# Reading a Helical Minibinder Against Nitrogen Regulatory Protein P-II

The target is nitrogen regulatory protein P-II from Alphaproteobacteria, possibly a single domain of it.

Target sequence: MKEAAMETHLKKRVEIFIEAPLLRRVVARFDSLRVSGYSVLPVLAGNGHEGRWEASGLVGDAGKMMAVICILDPADLPLLLDGIYPIVQRQIGILAISDVEVVRNAHF

Starting design, a 64-residue minibinder: SRESALMKAMREKYNPAEYKRLKKVYQQYKKDAANAKGEEDAERLLDKFIKKFVALNEEIKAEN

Structure prediction before any mutation:
């Protein structure tokens, strides 16, 4: 088996769980931060402080949660946190940070 | 006297002259934010700061 010469890069992964009405504010802040790589995921159901809930049982955006995920250089994390924390601080949810290795194909 | 995580990261990344340029923008923001008139004003000031800081960071990168 030939060992491929793959490069990995140490990055930070940020996961933001927010109430759906706040998504617009997070996206606008990401635009200001020039964050190009993020994904928005609907949260279908959860279990938290106030018990279980399901998105299908909620009317409109009220009570629905969204997850926003991005991966960035460690040096850019402090500014992102400074920009995002005031938005997420006021609501039920979490802002999680993890260390990840990102694989780049040498072909690209 | 207390250094923010942001400015620590910038001091570690850039030379002293580059760092001073970023620090000046950050210190002006801190001054403006201390005088913010409510939540909407604080959010506006933060957005203004982020745009200036990002633009300056890109200028510094392009100079090297």
């Amino acid at each position: 088996m030939k060992e491929a010469a793959m490069e990995t890069h140490l990055k930070k992964r940020v996961e933001i769980f927010i109430e759906a009405p706040l998504l617009r504010r997070v996206v606008a802040r990401f635009d200001s931060l020039r964050v190009s790589g993020y994904s928005v995921l609907p949260v279908l159901a959860g279990n938290g402080h106030e018990g279980r809930w399901e998105a299908s049982g909620l009317v409109g955006d009220a009570g629905k949660m969204m997850a926003v995920i991005c991966i960035l250089d460690p040096a850019d994390l402090p500014l992102l946190l400074d920009g995002i924390y005031p938005i997420v601080q006021r609501q039920i949810g979490i802002l999680a940070i993890s260390d990840v290795e990102v694989v780049r194909n040498a072909h690209f | 006297s207390r250094e923010s995580a942001l400015m620590k990261a910038m001091r570690e990344k850039y030379n002293p002259a580059e760092y001073k340029r970023l620090k000046k923008v950050y210190q002006q923001y801190k001054k403006d934010a201390a005088n913010a008139k409510g939540e909407e004003d604080a959010e506006r000031l933060l957005d203004k700061f982020i745009k200036k800081f990002v633009a300056l960071n890109e200028e510094i990168k392009a100079e090297n």

Every structure and every verdict on binding below is computed; no laboratory measurement stands behind any of them.

## Helix 1 and helix 3 against Pro78, Leu79 and Arg29

Q: The template is always the best design so far, and here it is the starting design. Trial 1 makes the substitution L6W. Leu6, on the binder's helix 1, rests against the target's Pro78 and Leu79; tryptophan is also largely nonpolar, but much bulkier and aromatic. How does the variant fare against the target compared with the template?

A: It is predicted to fare far worse, so the template stays as it is. The model gives no reliable placement for the variant, so no new contacts can be read. Perhaps the larger ring system does not fit where leucine sat.

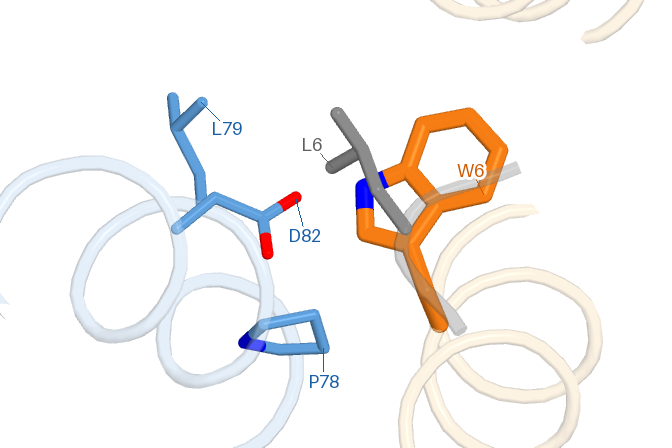
Close-up of L6W, with the old side chain in gray, the new one in orange and the target's Pro78, Leu79 and Asp82 in blue. These views use one predicted model apiece and draw its polar contacts as dashes; the text follows the consensus of the predictions, so the two can differ.

Q: Trial 2 makes the substitution F53L. Phe53, on the binder's helix 3, lies against the target's Leu79. Leucine keeps the nonpolar character but is smaller and has no aromatic ring. Does the binder become less sticky toward the target?

A: Yes, much less sticky, according to the prediction, and Phe53 is kept. The variant's pose is too uncertain to show what Leu53 would touch. A likely reason is the lost bulk of the ring.

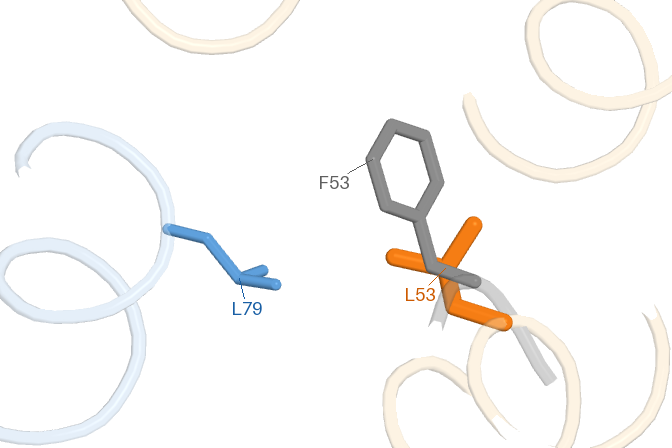
Close-up of F53L beside the target's Leu79.

Q: Trial 3 makes the substitution L46D. Leu46, on the binder's helix 3, makes a nonpolar contact with the target's Arg29. Aspartate is smaller and negatively charged, opposite to arginine. Stronger binder, weaker binder, or no change?

A: Weaker binder, by a large predicted margin; the template is unchanged. No dependable pose emerges, so a new pairing with Arg29 cannot be claimed. The opposite charge evidently does not make up for leucine here, perhaps because the spot favors a nonpolar side chain.

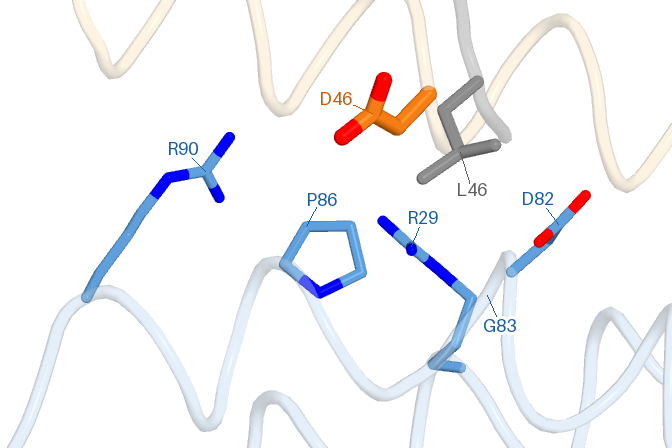
Close-up of L46D with the target's Arg29, Asp82, Gly83, Pro86 and Arg90.

## The Arg90 contact, and Leu6 and Leu46 again

Q: Trial 4 makes the substitution E39I. Glu39, on the binder's helix 3, forms a salt bridge with the target's Arg90. Isoleucine is nonpolar and uncharged. How does the variant compare with the template?

A: It is expected to fare worse, and Glu39 remains. Ile39 still lies against Arg90, but the salt bridge is gone, and so is the one between the binder's Asp47 and the target's Arg29. Losing a negative charge beside an arginine probably contributes.

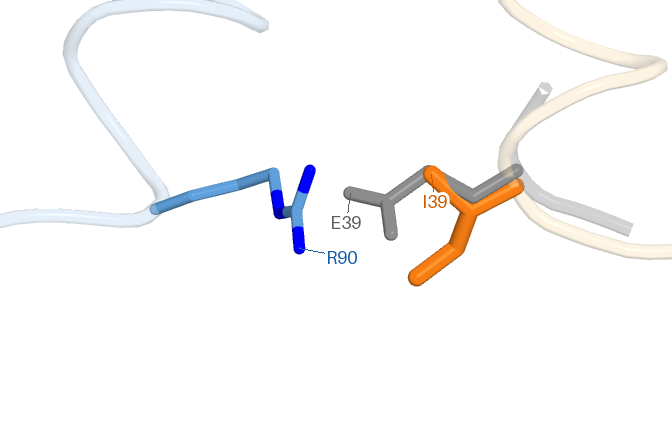
Close-up of E39I beside the target's Arg90.

Q: Trial 5 returns to helix 1 with L6P. In the template, Leu6 touches the target's Pro78 and Leu79. Proline is nonpolar too, but smaller, and it tends to disrupt helices. Is the binder less sticky with this substitution?

A: Yes, far less sticky in the computed ranking, so Leu6 stays. The modelling does not settle on a trustworthy arrangement of the two chains. Strain on helix 1 is a plausible cause, though the smaller side chain could matter as well.

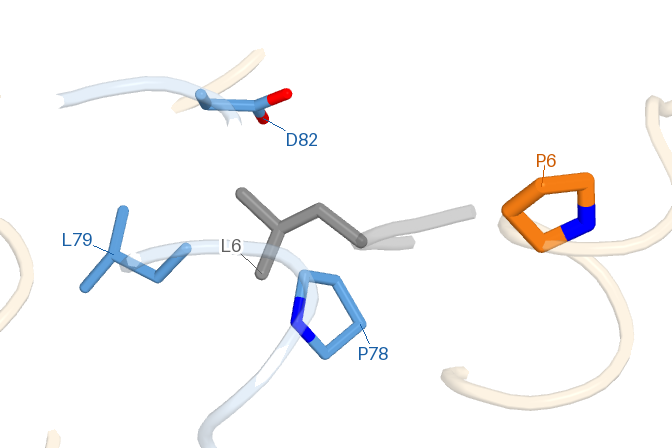
Close-up of L6P, the variant laid onto the earlier design's pose, with the target's Pro78, Leu79 and Asp82.

Q: Trial 6 makes the substitution E39D. Glu39 pairs with the target's Arg90, as before. Aspartate carries the same negative charge on a shorter side chain. Which bin does it belong in: stronger, weaker, or no change?

A: No change, as far as the prediction can tell, and the template is not replaced. Asp39 has only a faint contact with Arg90, where glutamate had a salt bridge. The retained charge may be enough to hold the ranking level.

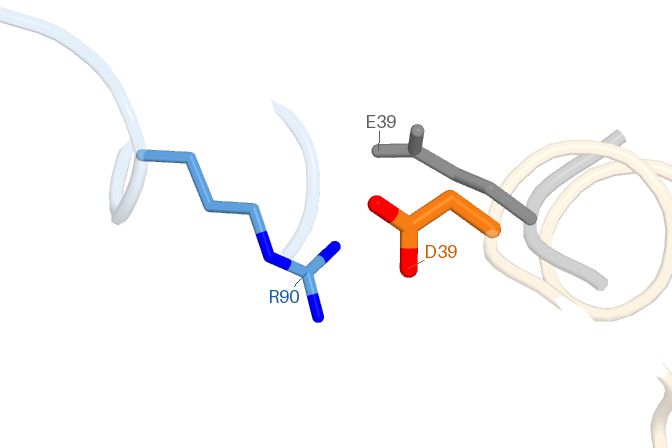
Close-up of E39D beside the target's Arg90.

Q: Trial 7 makes the substitution L46R. Leu46 contacts the target's Arg29; the new side chain is long and positively charged, like Arg29 itself. How does this variant fare against the template?

A: It is predicted to fare worse, and Leu46 is retained. Arg46 lies against the target's Pro86 and no longer against Arg29. Like charges repel, which may explain the shift.

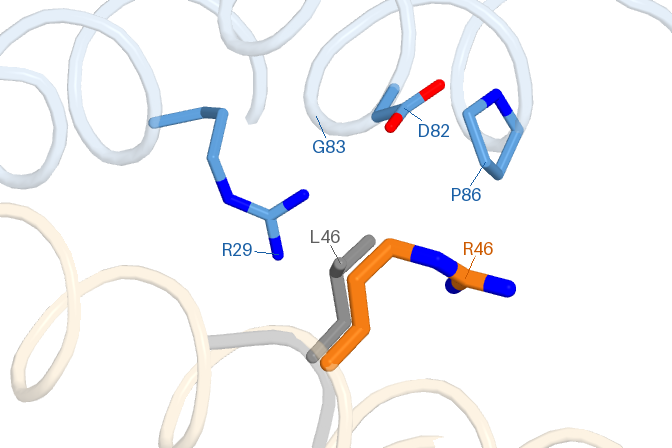
Close-up of L46R with the target's Arg29, Asp82, Gly83 and Pro86.

Q: Trial 8 makes the substitution L6M. Leu6 sits against the target's Pro78 and Leu79, and methionine is a nonpolar residue of similar size, but unbranched and more flexible. Does the binder lose stickiness?

A: Yes, it is modelled as less sticky, and the template keeps Leu6. Met6 touches the same two residues, Pro78 and Leu79, so the contacts do not explain the drop.

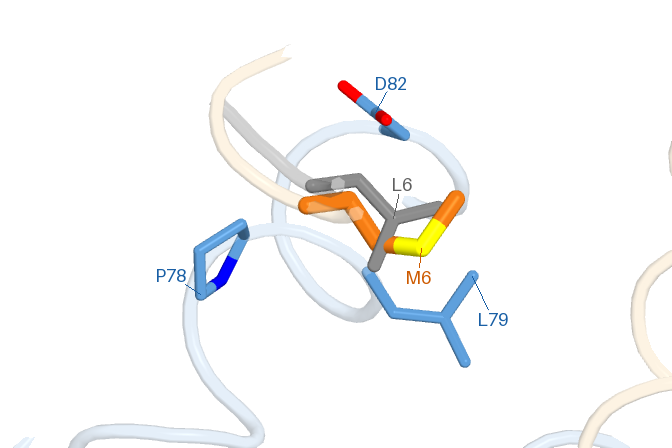
Close-up of L6M with the target's Pro78, Leu79 and Asp82.

## Along helix 3, from Glu43 to Glu58

Q: Trial 9 makes the substitution A55S. Ala55, on the binder's helix 3, only grazes the target's Arg34. Serine is nearly as small but adds a polar hydroxyl. Stronger binder, weaker binder, or no change?

A: No change is predicted, and the template carries on as before. Ser55 has no lasting contact with the target. Since alanine contributed only a slight touch, there was probably little to lose.

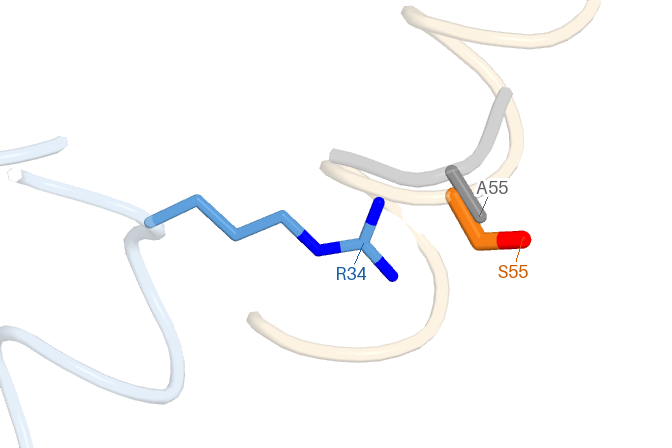
Close-up of A55S beside the target's Arg34.

Q: Trial 10 makes the substitution F49H. Phe49, on the binder's helix 3, rests on the target's Leu79. Histidine is also aromatic, but smaller and more polar. How does the variant do relative to the template?

A: Far worse, by the computed ranking, so Phe49 stays. No firm pose is available from which to read the contacts of His49. The added polarity may suit a leucine neighbor poorly.

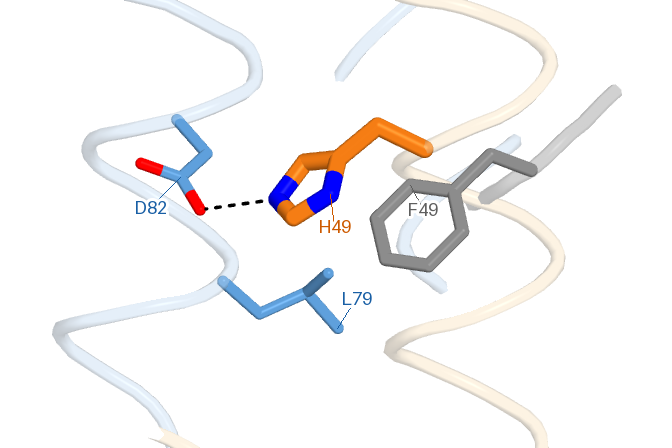
Close-up of F49H with the target's Leu79 and Asp82.

Q: Trial 11 makes the substitution L46F. Leu46 touches the target's Arg29, and phenylalanine is nonpolar as well, but larger and aromatic. Does this make the binder less sticky?

A: Yes, much less sticky, the prediction says, and leucine remains at 46. The variant's placement is unreliable, leaving its contacts unknown. Nonpolar character alone does not seem to be enough; the extra size may be the difficulty.

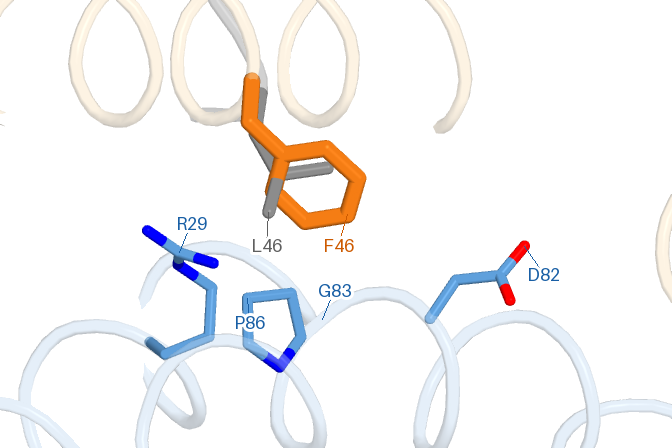
Close-up of L46F with the target's Arg29, Asp82, Gly83 and Pro86.

Q: Trial 12 makes the substitution E43W. Glu43, on the binder's helix 3, forms a salt bridge with the target's Arg25. Tryptophan is large, aromatic and uncharged. Into which of the three bins does it fall?

A: Weaker binder, and the predicted loss is large; the template keeps Glu43. The model cannot place this variant with confidence. Removing the negative charge opposite an arginine is a likely part of the trouble, and the added bulk may be another.

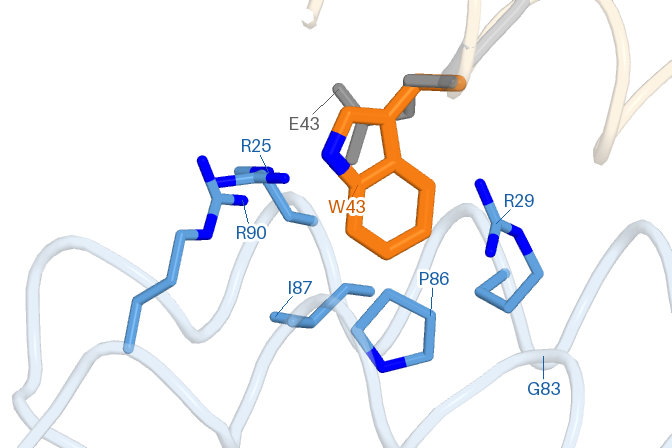
Close-up of E43W, the variant laid onto the earlier design's pose, with the target's Arg25, Arg29, Gly83, Pro86, Ile87 and Arg90.

Q: Trial 13 makes the substitution E58P. Glu58, far along the binder's helix 3, has just a marginal contact with the target's Arg34. Proline is uncharged and fits poorly within a helix. How does the variant fare?

A: It is predicted to fare far worse, and Glu58 is kept. Once again there is no settled pose to interpret. With so little contact at stake, disturbance of helix 3 is a reasonable suspect.

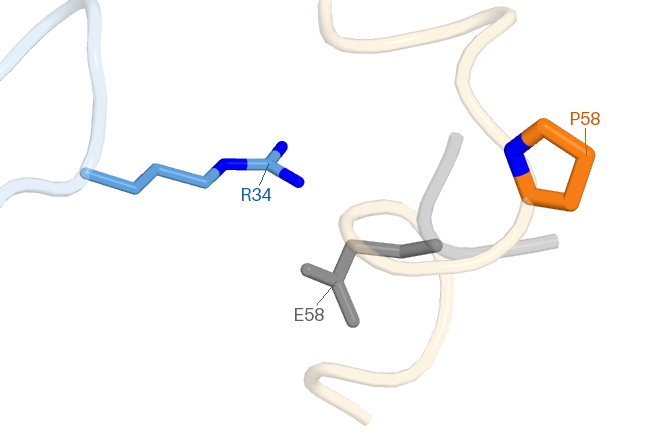
Close-up of E58P beside the target's Arg34.

## Helices 2 and 1, at positions without target contact

Q: Trial 14 makes the substitution Y26N. Tyr26, on the binder's helix 2, has no steady contact with the target. Asparagine is smaller, more polar and not aromatic. Does the binder become less sticky?

A: No, it is predicted to become stickier, and Y26N is carried forward into a new template. Asn26 does not touch the target steadily either, so the contacts leave the gain unexplained.

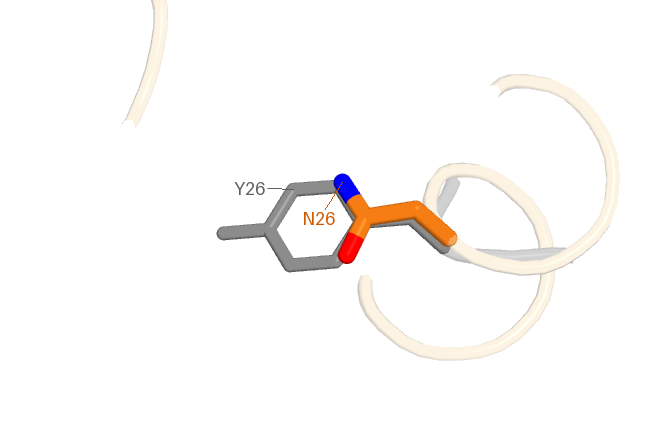
Close-up of Y26N, where no target residue is close enough to be drawn.

Q: Trial 15 builds on that template with E12K. Glu12, on the binder's helix 1, has no steady contact with the target, and lysine reverses its charge from negative to positive. Stronger, weaker, or no change?

A: No change, in the computed comparison, so the template still has Glu12. Lys12 makes no steady contact either, which fits a position that matters little to the interface.

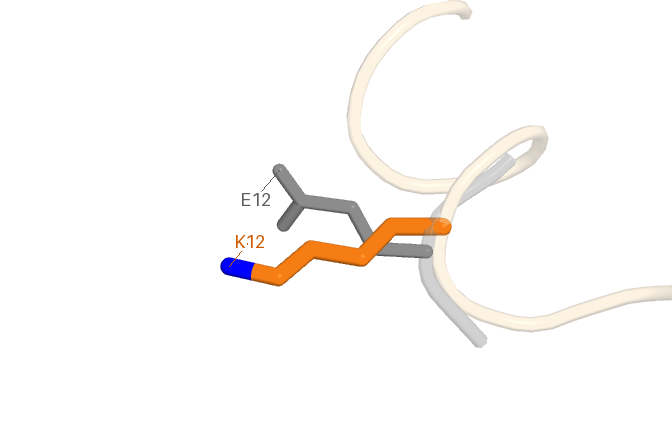
Close-up of E12K, where no target residue is close enough to be drawn.

## The arginine pair, Pro78 and Ser32

Q: Trial 16 makes the substitution E43D. In the current template, the binder's Glu43 forms salt bridges with both Arg25 and Arg29 of the target. Aspartate is shorter with the same charge. How does the variant compare with the template?

A: It is predicted to fare better, and E43D joins Y26N in the template. Asp43 keeps both salt bridges, even as Phe49 loses its contact with the target's Leu79 and Ile50 its contact with Arg29. The preserved charge fits the preserved pairing, but the contacts do not show why aspartate ranks above glutamate.

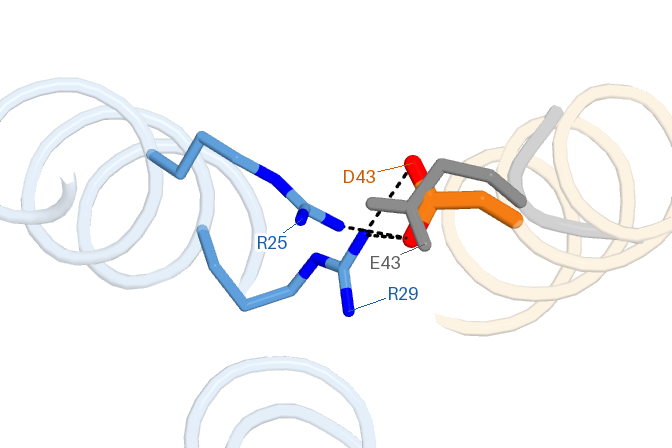
Close-up of E43D with the target's Arg25 and Arg29.

Q: Trial 17 makes the substitution L6T. The binder's Leu6 still lies against the target's Pro78 and Leu79. Threonine is smaller and more polar. Is the binder less sticky as a result?

A: Yes, far less sticky by prediction, and Leu6 stays in the template. Thr6 has only slight contact with the target's Lys12 and Pro78, while the binder's Ile50 gains a contact with Arg29. The smaller, more polar side chain probably covers this nonpolar patch poorly.

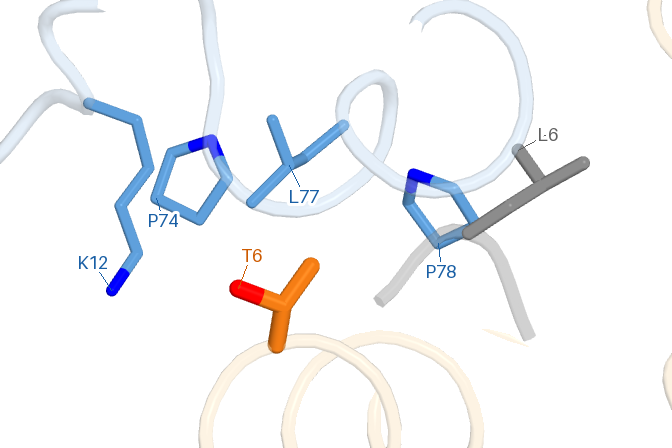
Close-up of L6T, the old binder laid onto the new pose, with the target's Lys12, Pro74, Leu77 and Pro78.

Q: Trial 18 makes the substitution D47A. Asp47, on the binder's helix 3, forms a salt bridge with the target's Arg29 and a hydrogen bond to Ser32. Alanine is small and has neither charge nor a polar group. Stronger binder, weaker binder, or no change?

A: Weaker binder, with a large predicted drop, so Asp47 is kept. Ala47 scarcely meets Arg29, and the binder's Lys51 also loses its contact with Ser32. The missing charge and polar group are the likeliest reason.

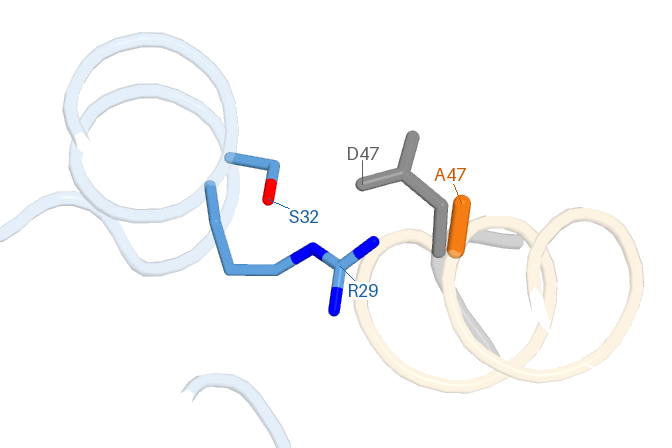
Close-up of D47A with the target's Arg29 and Ser32.

## The whole complex

The best design overall is the starting design with Y26N + E43D, predicted to bind far better than the start.

Final sequence: SRESALMKAMREKYNPAEYKRLKKVNQQYKKDAANAKGEEDADRLLDKFIKKFVALNEEIKAEN

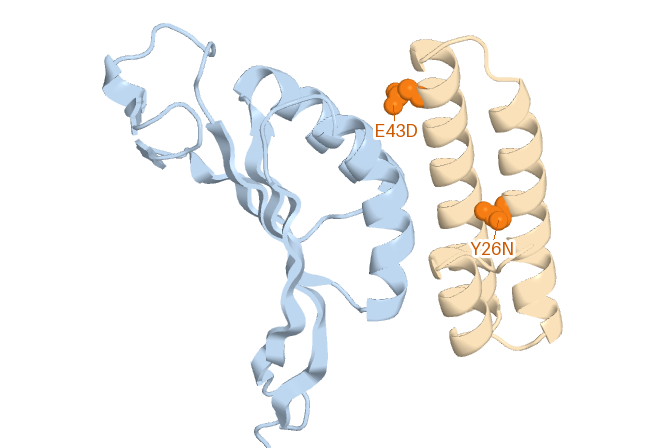
The whole final complex, with the target in pale blue, the binder in pale orange and the side chains that differ from the start as orange spheres.

## What this target wants from a binder

The predictions favor negative charge on helix 3 facing the target's arginines. Position 47 favors aspartate over alanine, for Arg29 and Ser32. Position 43 favors an acid, with aspartate ahead of glutamate, for Arg25 and Arg29. Position 39 accepts either acid near Arg90, while isoleucine ranks lower.

Around Pro78 and Leu79, the predictions favor leucine at position 6 over every alternative tried: tryptophan, proline, methionine and threonine. Phenylalanine is favored at 49 and 53, though each rests on one substitution tested in the starting design, and neither contact with Leu79 persists in the final model. Leucine at 46 outranks aspartate, arginine and phenylalanine, again in the starting design only.

What to avoid, on this evidence, is proline at 6 or 58, and the loss of the acids at 43 and 47. Positions 12 and 55 appear tolerant of the single changes tried. The gain from asparagine at 26 remains unexplained, a reminder that a residue with no target contact can still shift a prediction.